Tuning a minibinder against a Falkowbacteria CoA-binding protein

The target, a CoA-binding domain-containing protein from Candidatus Falkowbacteria (possibly one domain of it): MRLTKNKIVAVVGASADPEKYGNKILNTLKVKGVKVYPVNPKADCIGGLRVWHSLKELPEKPDIISIVVPPAVSLQIVEQAKELGFDNLWFQPGSFDEQVIKKAESLNLNIEIEACILVAAISL

The starting design, a 67-residue minibinder: QSEEEELAAMFNQEIEEAERAIAEGSPDVAKEYEELKKDLMKNGPRMFGYEDDYEWDEENKRWRPVQ

Co-folded model of the target and the binder:
Amino acid sequence: MRLTKNKIVAVVGASADPEKYGNKILNTLKVKGVKVYPVNPKADCIGGLRVWHSLKELPEKPDIISIVVPPAVSLQIVEQAKELGFDNLWFQPGSFDEQVIKKAESLNLNIEIEACILVAAISL
Amino acid sequence: QSEEEELAAMFNQEIEEAERAIAEGSPDVAKEYEELKKDLMKNGPRMFGYEDDYEWDEENKRWRPVQ
């Protein structure tokens, strides 16, 4: 799974809080010119971007789903991604546990759990 | 290894990845990686939503679970 400027990224767990990872990922991707969709069920706008309340509402298929929510929520996101045909999941620290990984693998999804998406975004 | 220790290891792994990016990256982005590293050392657990269960160990330059 490789991040490039032509990829479409959904950020599940996007946040308006500038100290949160979901804010830093979103802002860095935006500044680097990546098409990014913030996903958060409780917000309508973050950093001048429209917020989508679920993956199902997205106006187009993302190439990568960045996951910055707790493991219990990540399980739901894994199931939704499979149902919608979104195959590539990039997890942050604290967003997955063994159950989340086993679920995603059992569904034949592509997962990234070692590389930091923010480190990758900075080098774009 | 407890869940808290595993999460602390993940926060510290992010710091290590930022350090590698500083050492291996171009000068053009080194400042951005330095800022990321500072943020992780100052607010790593909070950045990932884990605010009260971790403390910074200044001697060892790492996060650890609160005892």

The binder met the target with two helices. The first lay over the target's loops at Pro93 to Phe96 and Glu114 to Cys116. The second ran from the target's hydrophobic Leu118, Val119 and Ile122 to its Tyr21, with salt bridges to target Lys32 and Lys24. All structures and binding effects here were predicted by computation, not measured in a laboratory. Each round started from the baseline, the best design up to that point.

1. Binder glutamine 13 went to asparagine and valine 29 to lysine. They had only grazed target Glu114 and Ile122, respectively. The pair was predicted to make a better binder and became the baseline. Asn13 remained peripheral, while Lys29 hydrogen-bonded to the backbone of target Leu124, despite the like charge of target Lys32 nearby. Binder Glu14 also gained a hydrogen bond to target Tyr21. These bonds may explain the gain, but neither swap was tested alone.

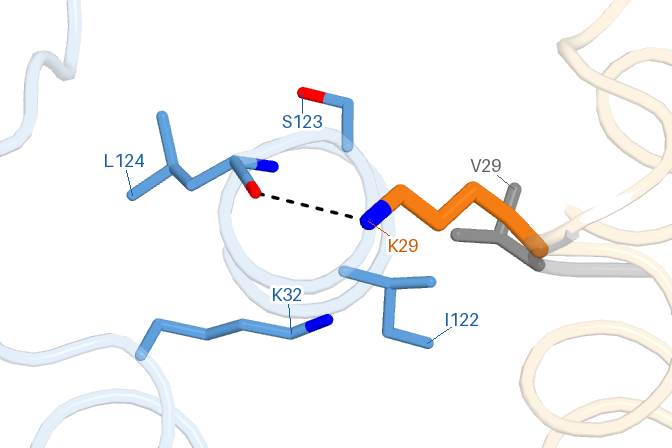
Valine 29 to lysine near target Lys32, Ile122 and Leu124, with the old side chain gray, the new one orange and target residues blue. Only one of the repeated predictions is pictured each time, with dashes for its possible hydrogen bonds; the text counts only contacts that most of the models share.

2. Binder glutamate 17, which rested on target Ala115 and Cys116 and hydrogen-bonded to the Cys116 backbone, went to glutamine. Predicted affinity rose, and the swap was kept. Gln17 preserved those contacts and added a hydrogen bond to the backbone of target Glu114. An amide can donate hydrogen bonds where a carboxylate cannot, and shedding a negative charge near Glu114 probably helped too.

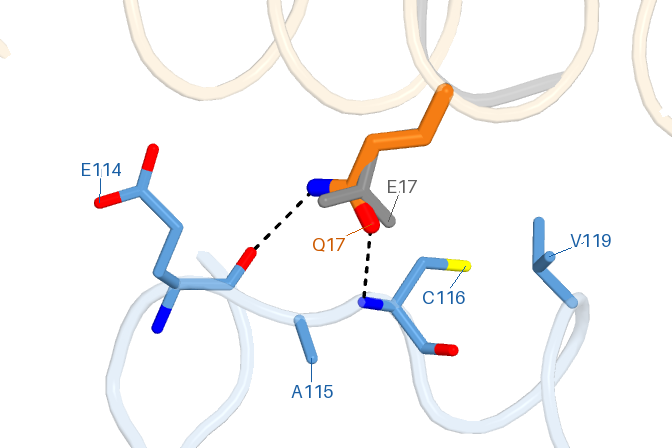
Glutamate 17 to glutamine beside target Glu114, Ala115 and Cys116.

3. Binder leucine 36, packed against target Leu118 and Ile122, went to threonine. The prediction flagged a possible loss of affinity, so the baseline stood. Thr36 reached Leu118 but not Ile122, and binder Tyr33 lost its contacts with target Val119. A short, polar side chain probably left this hydrophobic patch underfilled, and new hydrogen bonds elsewhere did not compensate.

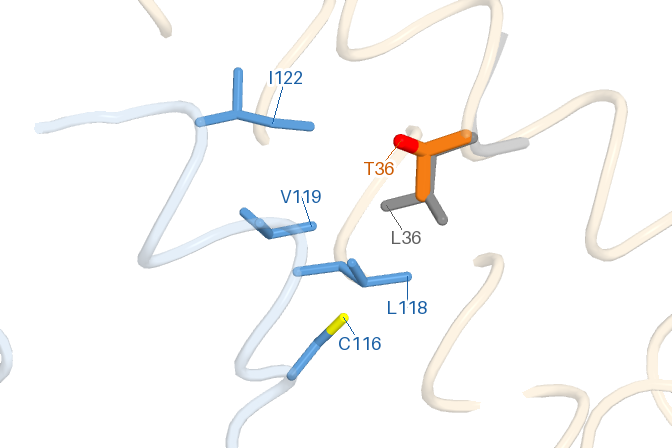
Leucine 36 to threonine beside target Leu118, Val119 and Ile122.

4. Binder tyrosines 33 and 54 both went to phenylalanine. Tyr33 had packed on target Val119 and Ile122 and hydrogen-bonded to the backbone at Val119 and Ser123, while Tyr54 had no lasting target contact. Incorporating the pair was not expected to alter affinity much, and it was set aside. Phe33 lay against all three target residues and Phe54 stayed out of the interface, suggesting that the ring at 33 mattered more than its hydroxyl.

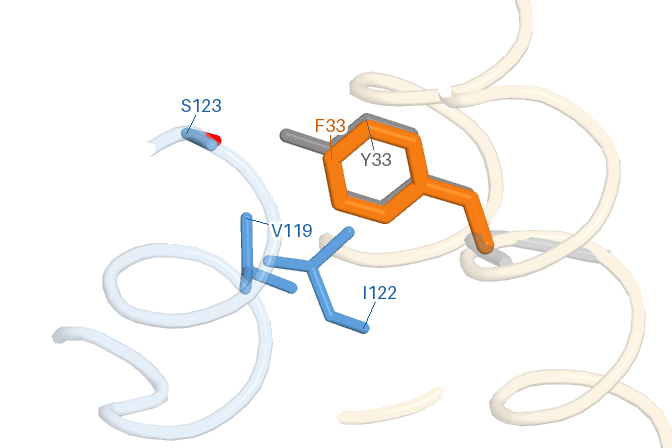
Tyrosine 33 to phenylalanine beside target Val119, Ile122 and Ser123.

5. Binder glutamate 32 went to asparagine and phenylalanine 48 to leucine. Glu32 had formed a salt bridge with target Lys32 and touched Ile122, and Phe48 had sat against target Tyr21, Gln92 and Pro93. The modelled binder was far poorer and was dropped. Asn32 still touched Ile122 but lost the salt bridge, while Leu48 kept Tyr21 and traded its other partners for target Val68 and Gly94. Losing either the charge pair or the ring could have been responsible.

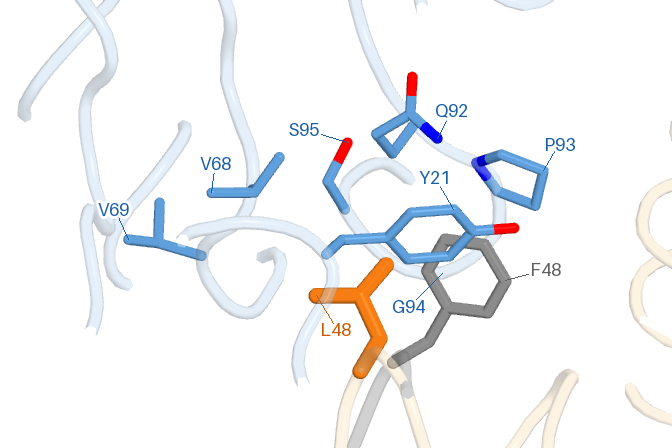
Phenylalanine 48 to leucine among target Tyr21, Val68, Gln92, Pro93 and Gly94.

6. Binder leucine 36 went to glutamate and methionine 47 to phenylalanine. Leu36 had covered target Leu118 and Ile122, and Met47 had lain against target Tyr21 and Lys24, with a main-chain hydrogen bond to Tyr21. Computed affinity fell sharply, and the baseline held. No reliable complex emerged, leaving no contacts to inspect. A charge on the hydrophobic patch was a plausible culprit, though the rigid ring at 47 may also have fitted badly.

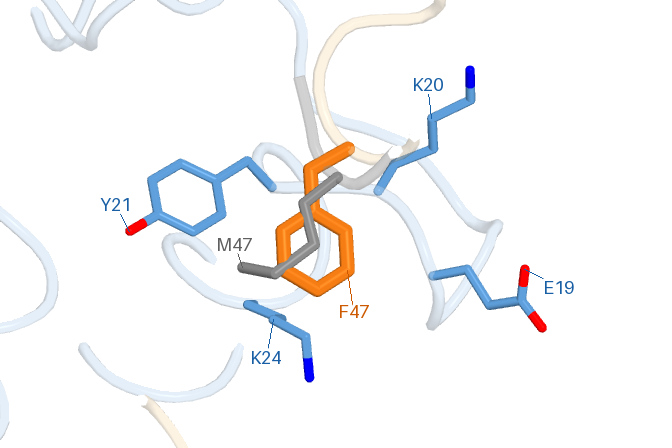
Methionine 47 to phenylalanine near target Lys20, Tyr21 and Lys24.

7. Binder glutamate 32, the partner of target Lys32 and neighbour of target Ile122, went to isoleucine. The prediction pointed to a large loss of affinity, and the swap was discarded. The binder could not be placed with confidence. Isoleucine, like asparagine in round 5, cannot form a salt bridge, so that charge pair was probably an important anchor.

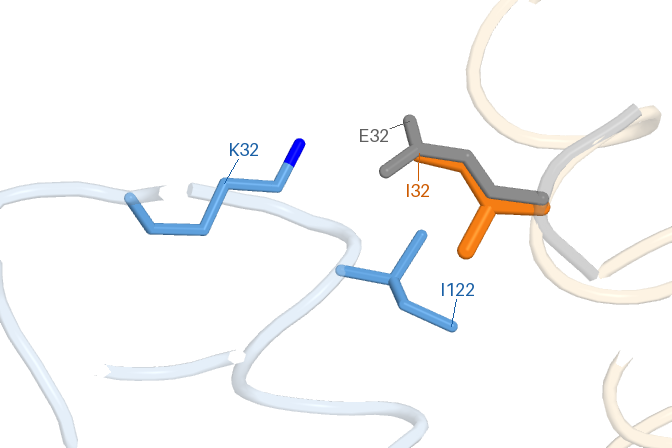
Glutamate 32 to isoleucine near target Lys32 and Ile122, with the variant superimposed on the baseline's pose.

8. Binder glutamine 17 went to leucine and leucine 36 to valine. Gln17 had hydrogen-bonded to the target backbone at Glu114 and Cys116, and Leu36 had spanned target Leu118 and Ile122. These swaps were expected to reduce affinity greatly and were not kept. Leu17 still packed on target Ala115 and Cys116 but lost both bonds. Val36, like threonine earlier, fell short of Ile122, hinting that length mattered there as well as hydrophobicity. Both changes may have contributed.

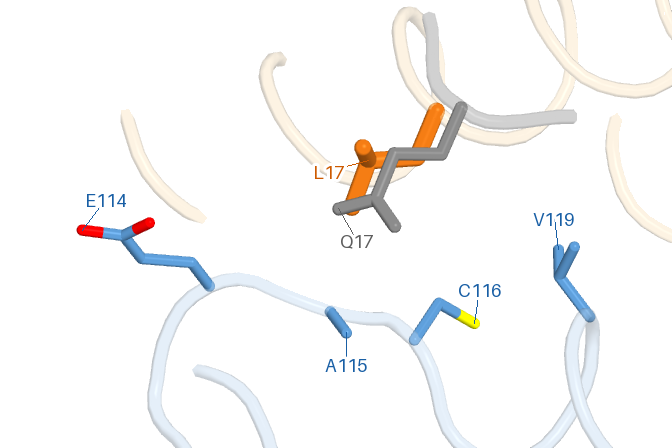
Glutamine 17 to leucine beside target Glu114, Ala115 and Cys116.

9. Binder asparagine 13, which just brushed target Glu114, went to tyrosine, and tyrosine 33, in contact with target Val119, Ile122 and Ser123, went to arginine. The result was a much poorer binder by prediction, and the baseline remained. There was no trustworthy pose to examine. A flexible, charged arginine may have suited the largely nonpolar surface badly, but the added bulk at 13 could not be excluded.

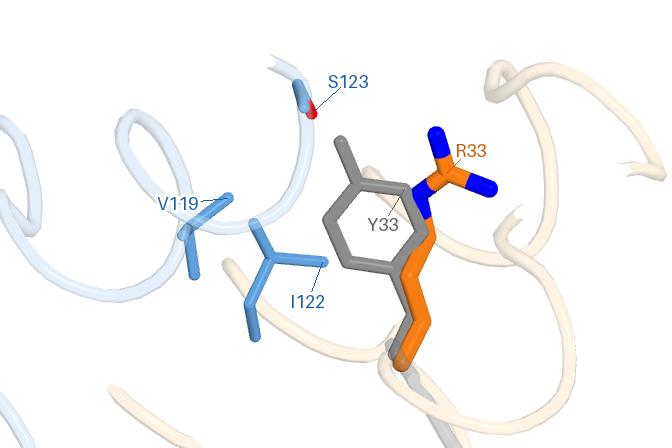
Tyrosine 33 to arginine near target Val119, Ile122 and Ser123.

10. Binder methionine 10, lying on target Pro93 and Phe96, went to leucine, and lysine 29, lying on target Ile122 and Ser123, went to methionine. Modelled affinity fell, and the pair was dropped. Leu10 kept both partners, whereas Met29 touched only Ser123. Removing the like charge beside target Lys32 brought no net benefit. The lost Ile122 contact may have mattered, though leucine's different shape could have too.

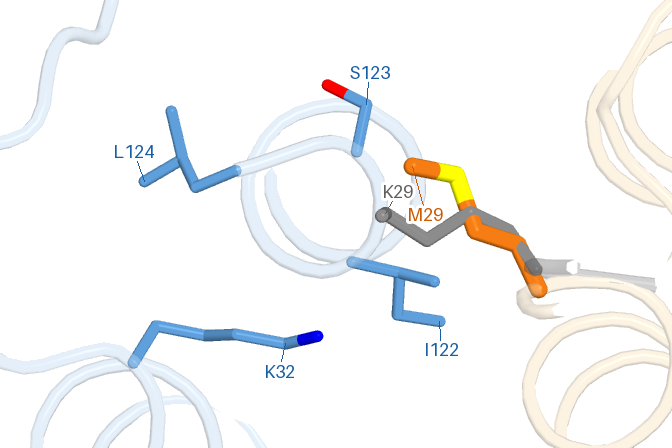
Lysine 29 to methionine near target Lys32, Ile122 and Ser123.

11. Binder methionine 10, again on target Pro93 and Phe96, went to glutamine, and glycine 44, with no steady target contact, went to leucine. The computation flagged a possible affinity gain, and this became the baseline. Gln10 retained the packing and added hydrogen bonds to the target backbone at Gly94 and Phe96, while Leu44 settled against target Tyr21. Binder Gln17 lost its hydrogen bonds, although Asn13 gained one to the backbone of target Glu114. Either swap could have helped, one by satisfying loop backbone and the other by covering an aromatic ring.

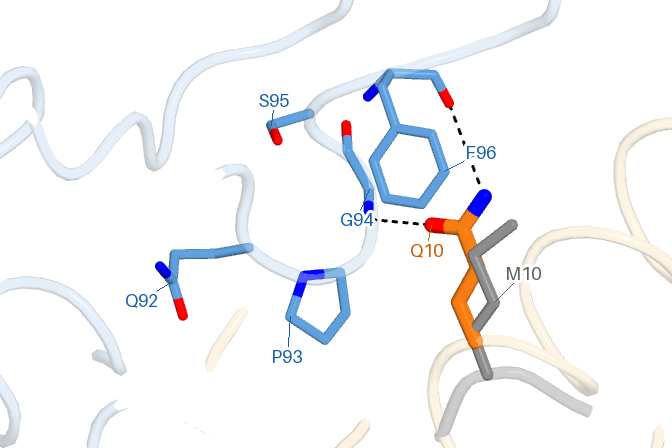
Methionine 10 to glutamine beside target Pro93, Gly94 and Phe96.

12. Binder leucine 7, in glancing contact with target Pro93 and Gly94, went to methionine, and leucine 44, against target Tyr21, went to lysine. Incorporating both was predicted to cut affinity sharply, so neither was retained. Met7 packed on Gly94. Lys44 left Tyr21 for Pro93, hydrogen-bonding to its backbone, and binder Met47 lost its main-chain bond to Tyr21. A loosened hold on that tyrosine seemed the likeliest cause, though the swaps were not separated.

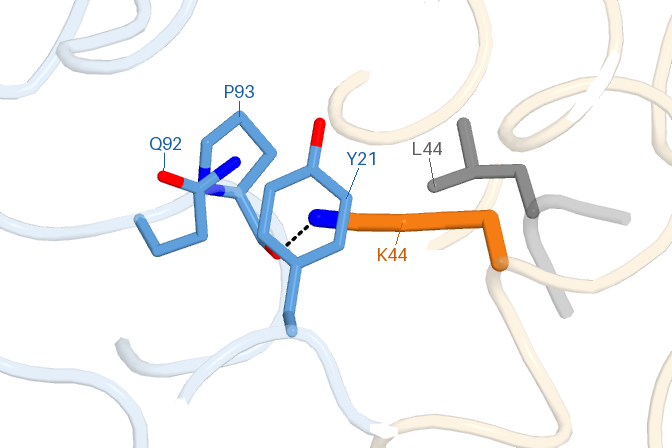
Leucine 44 to lysine near target Tyr21, Gln92 and Pro93.

13. Binder tyrosine 33, now packing on target Ile122 and hydrogen-bonding to Ser123, went to phenylalanine on its own. The predicted binder was roughly equivalent, and the baseline kept tyrosine. Phe33 lay against target Val119, Ile122 and Ser123, so wider packing apparently offset the missing hydrogen bond.

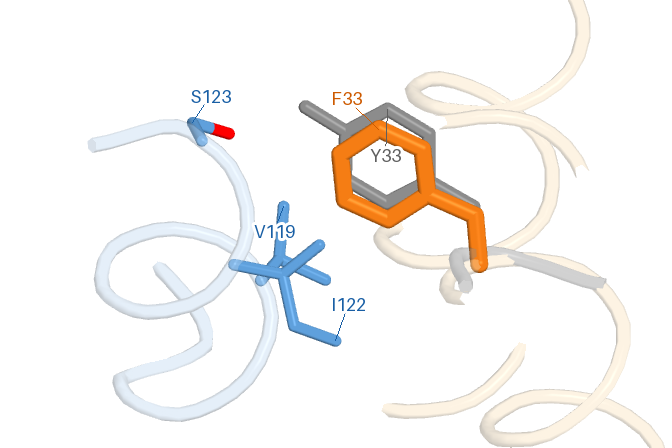
Tyrosine 33 to phenylalanine against target Val119, Ile122 and Ser123.

14. Binder tyrosine 33, on target Ile122 and Ser123, again went to phenylalanine, and lysine 61, without a stable target contact, went to arginine. Computed affinity stayed about level, and the pair was not adopted. Phe33 packed as in round 13, and binder Lys29 gained a hydrogen bond to the backbone of target Ile122. Arg61 stayed off the interface, which probably explained its lack of effect.

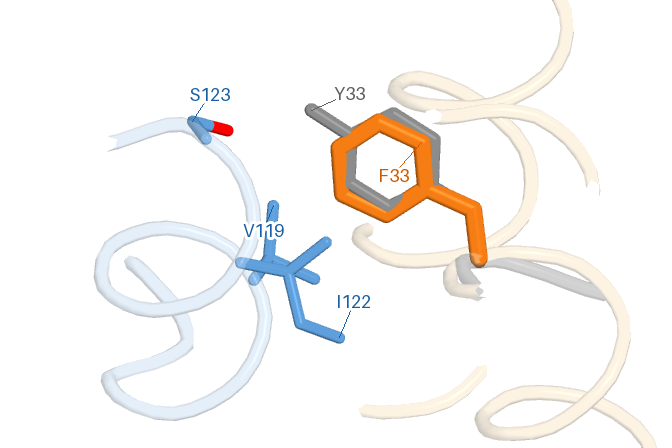
Tyrosine 33 to phenylalanine, shown with target Val119, Ile122 and Ser123.

15. Binder lysine 29 went to valine and phenylalanine 48 to tryptophan. Lys29 had touched target Ile122 and hydrogen-bonded to the Leu124 backbone, and Phe48 had packed on target Tyr21 and Pro93. The prediction signalled a large affinity loss, and the baseline stood. Val29 lost the bond and scarcely reached Ile122. Trp48 kept Tyr21 and spread across target Val68, Val69, Gln92, Gly94 and Ser95, but left Pro93, as leucine had. Its broader contact did not rescue the pair, and either swap could have been costly.

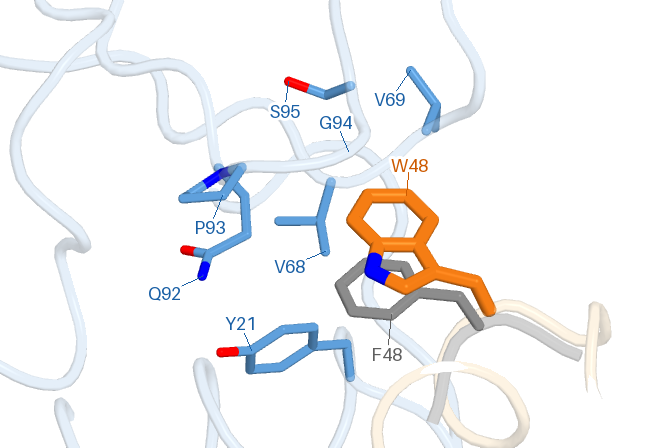
Phenylalanine 48 to tryptophan among target Tyr21, Val68, Val69 and the Gln92 to Ser95 loop.

16. Binder lysine 29, against target Ile122 and bonded to the Leu124 backbone, went to arginine. The swap was expected to leave affinity essentially unaltered and was not taken forward. Arg29 kept both contacts and added a hydrogen bond to the Ile122 backbone, while still near target Lys32. Either long, basic side chain seemed able to serve here.

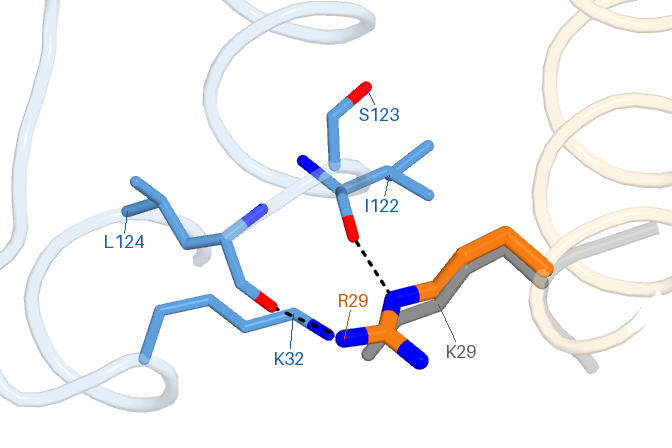
Lysine 29 to arginine near target Lys32, Ile122 and Leu124.

17. Binder asparagine 13, hydrogen-bonded to the backbone of target Glu114, went to aspartate. The modelled binder was about equivalent, and the baseline was unchanged. Asp13 barely met Glu114, but binder Gln17 recovered its own bond to that backbone. This exchange may have cushioned the loss of the bond at 13 and of two others, from binder Gln10 and Tyr33.

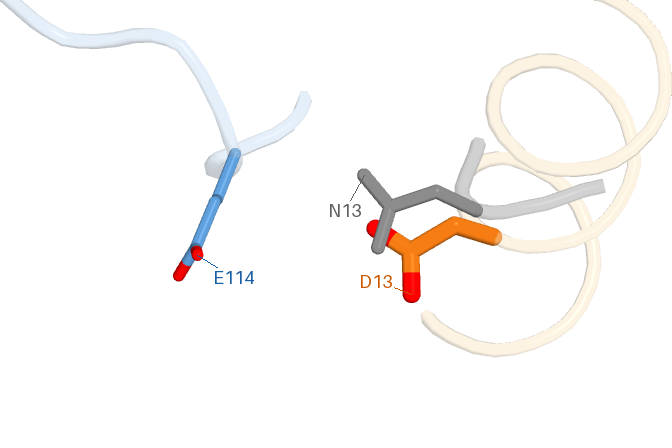
Asparagine 13 to aspartate beside target Glu114.

The best design was the one from round 11, which carried Gln10, Asn13, Gln17, Lys29 and Leu44. It had a confidently modelled interface and was predicted to bind far better than the starting design.

Final sequence: QSEEEELAAQFNNEIEQAERAIAEGSPDKAKEYEELKKDLMKNLPRMFGYEDDYEWDEENKRWRPVQ

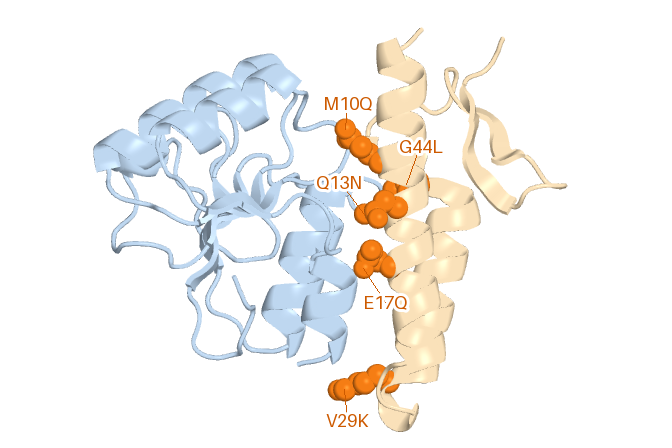
The whole final complex, with the target pale blue, the binder pale orange and side chains that differ from the start as orange spheres.

The predictions favored a binder that covered the target's hydrophobic patch and anchored itself alongside. The clearest preferences were glutamate at binder position 32, paired with target Lys32, and leucine at 36, long enough to bridge target Leu118 and Ile122. Tyrosine or phenylalanine served at 33, and lysine or arginine at 29. Around target Tyr21, the favored binder residues were Leu44, Met47 and Phe48, the last also touching target Pro93, though these were only varied in paired swaps. Binder Glu14 and Asp39, which engaged target Tyr21 and Lys24, were never varied.

Along the target's loops, the predictions favored neutral amides able to pack and to bond with backbone: glutamine at binder position 17 and, less certainly, at 10. Position 13 accepted asparagine or aspartate. They argued against removing the charge at 32 or putting short or polar residues at 36. On evidence from paired swaps alone, they also disfavored leucine at 17, arginine at 33, lysine at 44, and a smaller or larger side chain at 48.